Our target is YabP, a sporulation protein from Oscillospiraceae, or possibly one domain of it. The site lies along beta strands and their adjoining loops, where hydrophobic side chains sit among polar and charged ones.

Here is the target sequence: MNENNIQTKPHNVIIDNRRKMELTGVRDVSGFDEQTVSLITEMGGLVIKGTGLHITRLSLDTGDVTVEGNVNAMQYTTAGTPSKGIVSKLFR

And here is our starting point, a helical minibinder of 63 residues: PKILSPAQEDMIRVVARELLRKRDKMSRGAYERLKARLVRIQARAYRVSYREMEARVEAEIAQ

This is the structural model for those sequences.
């Protein structure tokens, strides 16, 4: 139901030539390095995989993030918020 | 001290700018916890000590 604007920020992802990602609706950054950027978004956890990744814009009050580098994959997780430590068990 | 790439230096400025924007919007305790978390993530990512990264981020905030 998008016509009455419930108090959630829209989550959009724009990928430009697999070299730049513009994201909205980001609530937090849970980790990053040059191969992985992990975000908490309004639509769940999001893991971005690639090479040479870095964040070039971070605004947690507006929920905007820009990631640059070579983007190989992005994956939403079913545990957008950590529950009972399930996320830690996924890293084997 | 470790020499960082231009992209890594730019990310330090990005983190510092966000911390500066948040400083007056949260309690002192919450701010210090946010700063510590972001500094730790960045220090691990760039393989520098927490103390060195904290100093670099704080220097950028002071500008």
């Amino acid at each position: 139901m998008n016509e009455n604007n419930i108090q959630t920020k829209p989550h959009n992802v724009i990928i430009d030539n697999r070299r730049k990602m513009e994201l909205t609706g980001v609530r937090d950054v849970s980790g990053f390095d040059e191969q992985t950027v992990s975000l908490i978004t309004e639509m769940g956890g999001l893991v971005i995989k690639g090479t040479g990744l870095h964040i070039t814009r971070l605004s947690l009050d507006t929920g905007d993030v820009t990631v640059e580098g070579n983007v190989n994959a992005m994956q939403y997780t079913t545990a957008g918020t950590p529950s009972k430590g399930i996320v830690s068990k996924l890293f084997r | 001290p470790k020499i960082l790439s231009p992209a890594q230096e730019d990310m330090i400025r990005v983190v510092a700018r966000e911390l500066l924007r948040k400083r007056d919007k949260m309690s002192r305790g919450a701010y210090e916890r946010l700063k510590a978390r972001l500094v730790r993530i960045q220090a691990r990512a760039y393989r520098v000590s927490y103390r060195e990264m904290e100093a670099r981020v704080e220097a950028e905030i002071a500008q």

Every complex we look at is a computed model, and every outcome is a prediction drawn from it rather than a measurement.

At the outset, the binder's first helix runs along the target from H54 to D61, while its second lies against the stretch from D28 to D33. Each variant is built on the best design so far, which we call the template.

## Variant 1: Y46->L

We begin in the second helix with Y46->L, which is predicted to be neutral. The tyrosine only grazes the target's F32, and leucine makes no lasting contact, so there seems to be little at stake. We keep the starting design.

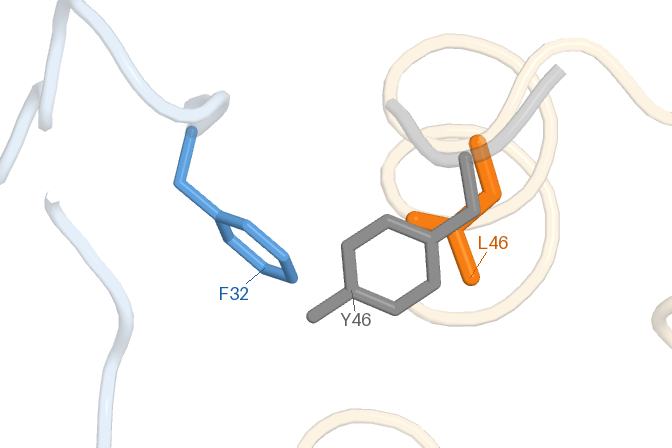
Y46->L is shown with the old side chain in gray, the new one in orange and the target's F32 in blue. These views use one predicted model apiece and draw its polar contacts as dashes; the text goes by what most predictions agree on, which may be fewer bonds.

## Variant 2: V14->A

In the first helix, V14->A ranks worse. Valine rests against the target's T56, R57 and L58, whereas the alanine variant cannot be placed reliably. The smaller side chain probably leaves that surface poorly covered.

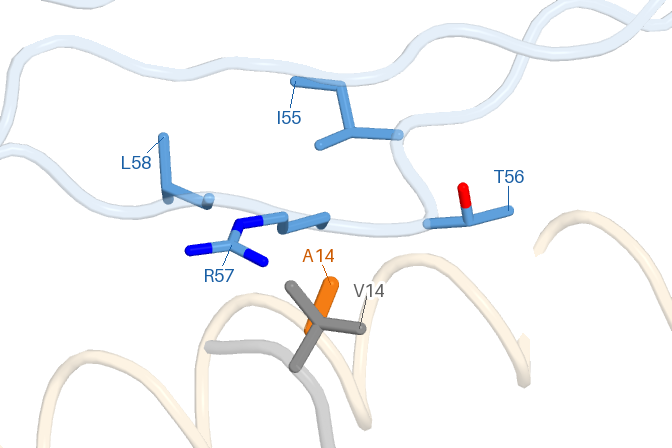
V14->A appears beside the target's I55, T56, R57 and L58.

## Variant 3: A45->N

With A45->N, predicted binding is weaker. This second-helix alanine sits against the target's F32 and D33. The new pose is uncertain, but a larger, polar amide may fit badly so close to an aromatic ring.

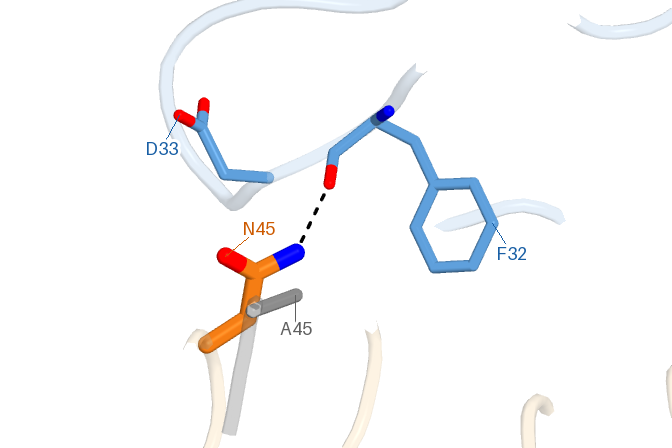
A45->N is drawn with the target's F32 and D33.

## Variant 4: E9->R, M11->F, L38->G

Together, E9->R, M11->F and L38->G rank worse. Of the original residues, only M11 steadily engages the target, at F32 and I55. With no dependable pose for the variant, we cannot say which swap is responsible.

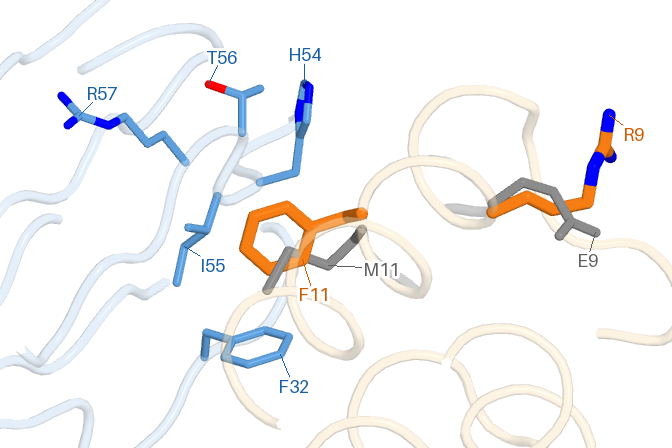
M11->F and E9->R are laid onto the template's pose, near the target's F32 and H54 through R57.

## Variant 5: M11->F, V14->S, A45->V

The combination of M11->F, V14->S and A45->V is predicted to be deleterious. It alters hydrophobic contacts on both helices, and the binder's placement becomes unclear. Serine may lose packing much as alanine seemed to at position 14, but its effect is not isolated.

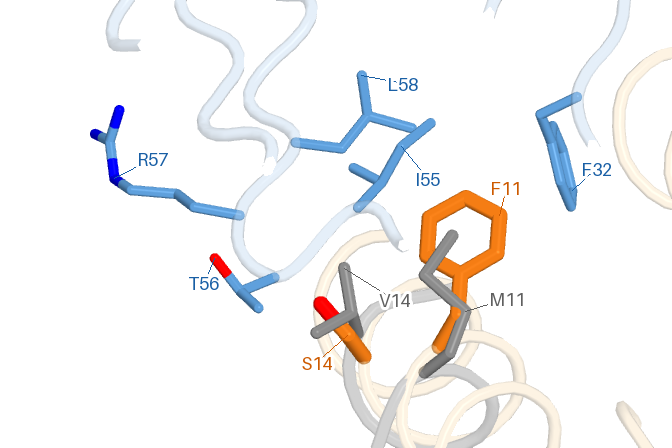
V14->S and M11->F are shown with the target's F32 and I55 through L58.

## Variant 6: V14->F

V14->F also ranks worse, and gives no trustworthy pose. Phenylalanine is hydrophobic, but its ring may be too bulky for the space valine occupies against the target's T56 through L58.

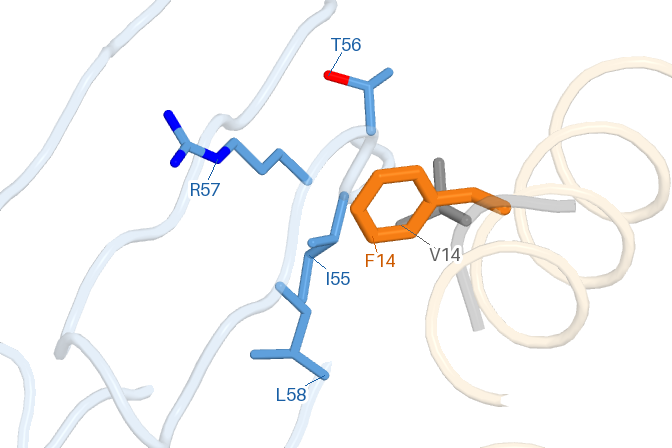
V14->F is drawn beside the target's I55 through L58.

## Variant 7: V14->N

Predicted binding weakens with V14->N. Asparagine is nearer valine's size, but polar, and the binder again finds no settled position. Our single swaps suggest that the target's T56 through L58 suit a side chain that is both compact and hydrophobic, though larger than alanine.

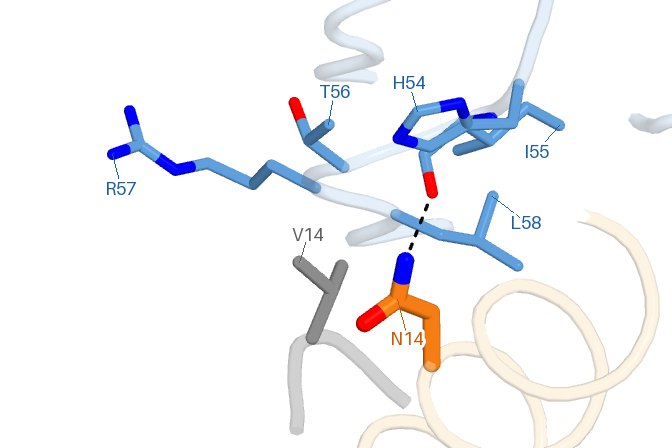
V14->N appears with the target's H54 through L58.

## Variant 8: A7->Y, E18->L, K22->M

Along the first helix, A7->Y, E18->L and K22->M rank far worse. In the template, A7 meets the target's H54, and K22 brushes its L60 and D61. The binder's E18 lies along the target's L58 through L60, hydrogen bonding to the L60 backbone.

Leucine removes a negative charge near the target's D61, but its side chain cannot hydrogen bond, and tyrosine may crowd the target's H54. Without a reliable pose, either could explain the drop.

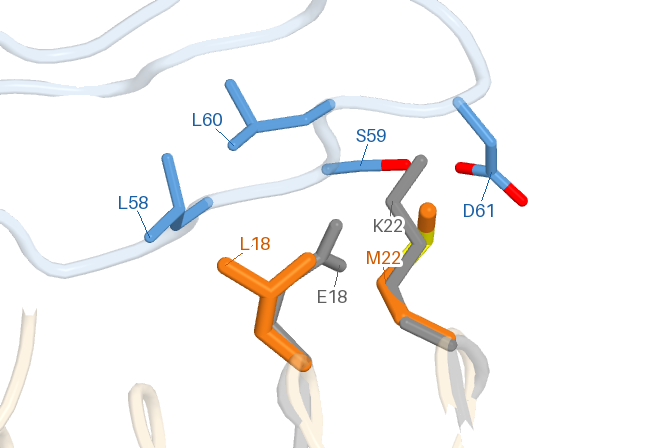
E18->L and K22->M are overlaid on the template's pose beside the target's L58 through D61.

## Variant 9: A7->D, Q8->N, V14->I

Making A7->D, Q8->N and V14->I weakens predicted binding. The binder's Q8 only skims the target's E34, so the closer contacts at positions 7 and 14 seem likelier suspects, one gaining charge and the other bulk. The model is too uncertain to decide.

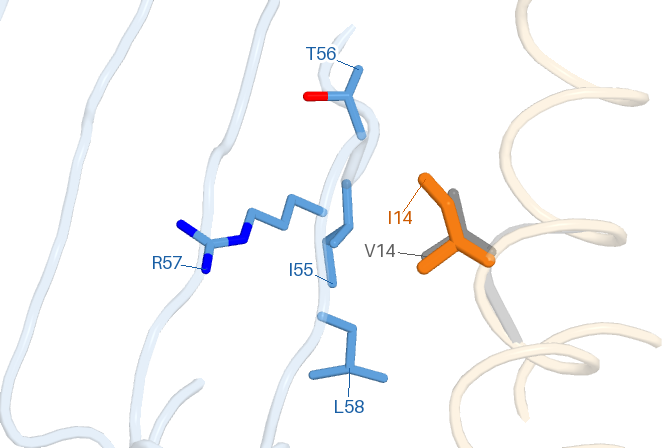
V14->I is placed on the template's pose with the target's I55 through L58.

## Variant 10: A7->V, R21->K, R37->N

Next come A7->V, R21->K and R37->N, which rank worse. In the template, R21 forms a salt bridge with the target's D61, while R37 pairs with its D28 and hydrogen bonds to its V29 backbone. Lysine keeps the charge with less reach, and asparagine drops it. No convincing pose emerges to separate these effects from the added bulk at position 7.

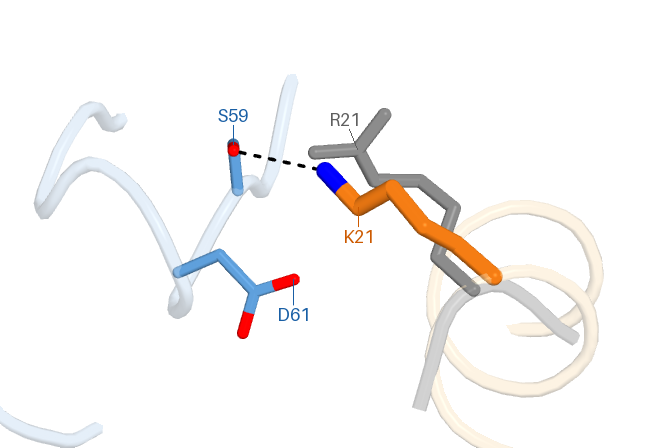
R21->K is shown near the target's S59 and D61.

## Variant 11: R37->N

On its own, R37->N is predicted to be deleterious, so this swap is enough to hurt. The pose is unresolved, but a short, neutral side chain cannot keep arginine's salt bridge to the target's D28 and may not reach its backbone. Our template is still the starting design.

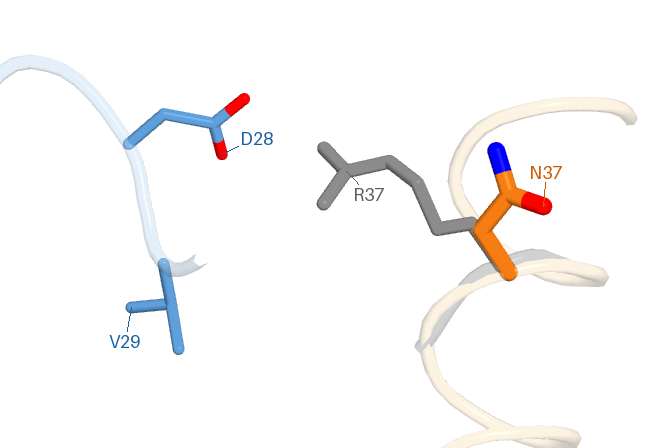
R37->N is laid onto the template's pose beside the target's D28 and V29.

## Variant 12: A7->F, E18->Q, Q42->Y

With A7->F, E18->Q and Q42->Y, the design ranks worse. Large rings replace residues that touch the target's H54 and F32, while position 18 loses its charge near the target's D61. Crowding may outweigh any relief from repulsion, though we have no firm pose to check.

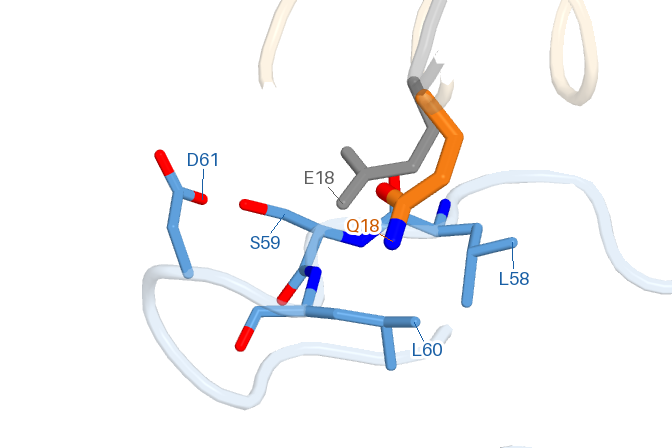
E18->Q is overlaid on the template's pose with the target's L58 through D61.

## Variant 13: M11->F, L38->G, Y46->L

Combining M11->F, L38->G and Y46->L makes predicted binding far stronger. The binder shifts. F11 keeps methionine's contacts with the target's F32 and I55 and also reaches L58, plausibly filling this hydrophobic patch more fully. L46 settles against the target's F32, and G38 just brushes its L60.

Elsewhere, the binder's A7 gains the target's E34, and Q8 both leans on the target's F32 and hydrogen bonds to its backbone. In exchange, E18 leaves the target's L58 and S59, and K25 loses its salt bridge to the target's D61.

Remember that Y46->L alone is neutral, and the other two swaps rank worse alongside E9->R. The swaps may cooperate, or E9->R may have masked a benefit. All three go forward in our new template.

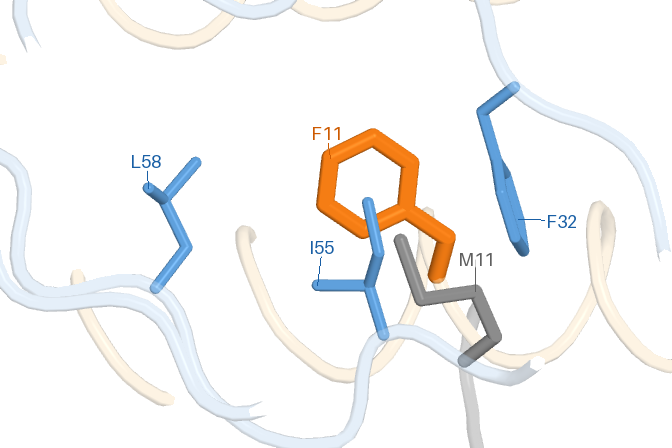
M11->F is shown with the target's F32, I55 and L58.

## Variant 14: Q42->L

Q42->L ranks better. In the shifted pose, neither residue keeps in contact with the target, so direct packing does not explain it. However, the binder's F11 now reaches the target's V29, and R40 gains a salt bridge to the target's D28. Leucine favors helices and may subtly adjust the second one. This variant becomes the template.

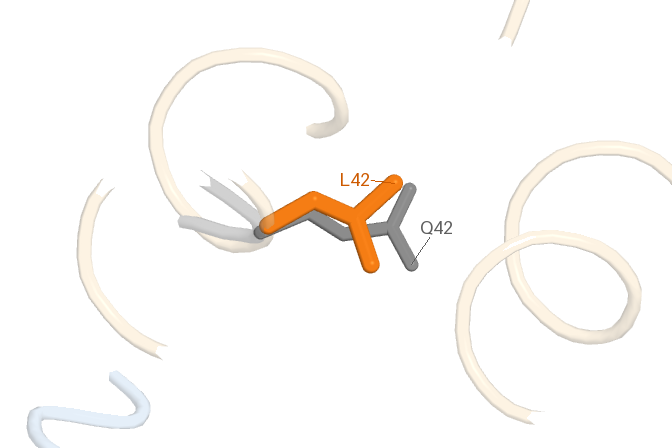
Q42->L is shown with no target residue close enough to draw.

## Variant 15: S5->V

S5->V is predicted to be strongly deleterious. Serine, in the loop before the first helix, only grazes the target's E34, and valine has no persistent contact. Yet the pose moves: A7 loses the target's E34, Q8 its hydrogen bond to the target's F32, and L34 its contact with the target's D61. Serine often caps the start of a helix, so valine may disturb how this one is positioned.

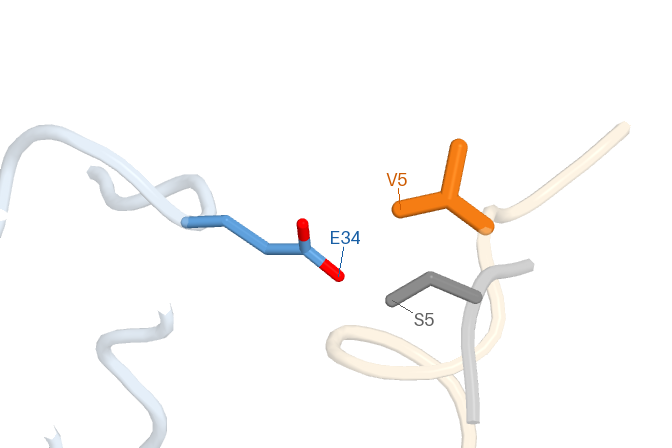
S5->V is drawn with the target's E34.

## Variant 16: R40->N

With R40->N, the ranking is essentially unchanged. Arginine's salt bridge to the target's D28 disappears, and asparagine offers no steady replacement. The bridge seems dispensable, perhaps because the binder's R44 also pairs with that aspartate. We retain R40.

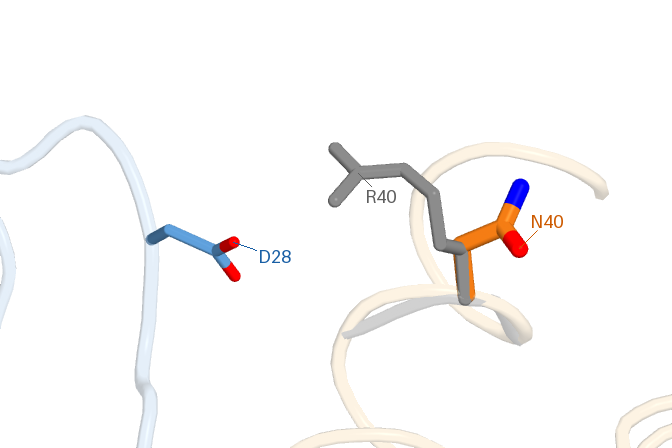
R40->N appears beside the target's D28.

## What this target wants

The best design is variant 14, which carries M11->F, L38->G, Q42->L and Y46->L. It ranks far better than the start, and its interface is modeled with confidence.

Its sequence is: PKILSPAQEDFIRVVARELLRKRDKMSRGAYERLKARGVRILARALRVSYREMEARVEAEIAQ

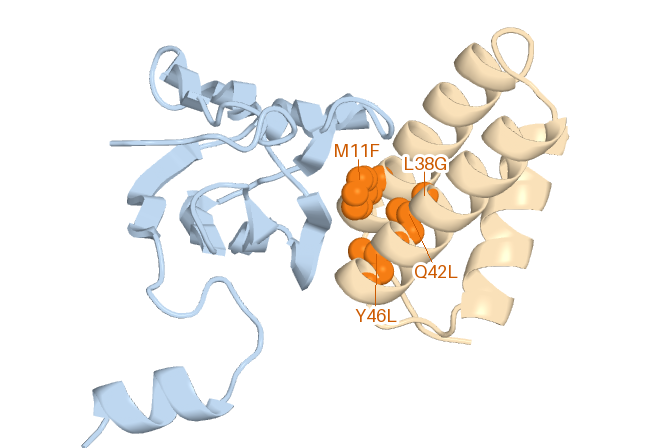
The whole final complex shows the target in pale blue and the binder in pale orange, with side chains that differ from the start as orange spheres.

The predictions favor a hydrophobic center over the target's V29, F32, I55 and L58, supplied by the binder's aromatic F11 with I41, A45 and L46. Nearby, the binder's L19 and L34 cover the target's L60. Tests on the starting design favor valine at 14, alanine over asparagine at 45, and arginine at 37.

Around that center, the preferred model uses polar side chains. The binder's Q8 and R37 hydrogen bond to the target's backbone, while K22 pairs with the target's D61 and R44 with its D28. The charge at binder position 40 appears optional. Supporting positions matter too, with serine favored at 5 and leucine at 42.

What should we avoid? The predictions argue against shrinking position 14, giving it a ring or making it polar, against asparagine at 37 or 45, and against valine at 5. Keeping A7 small and retaining E18 also looks prudent, although those positions only ever change alongside others.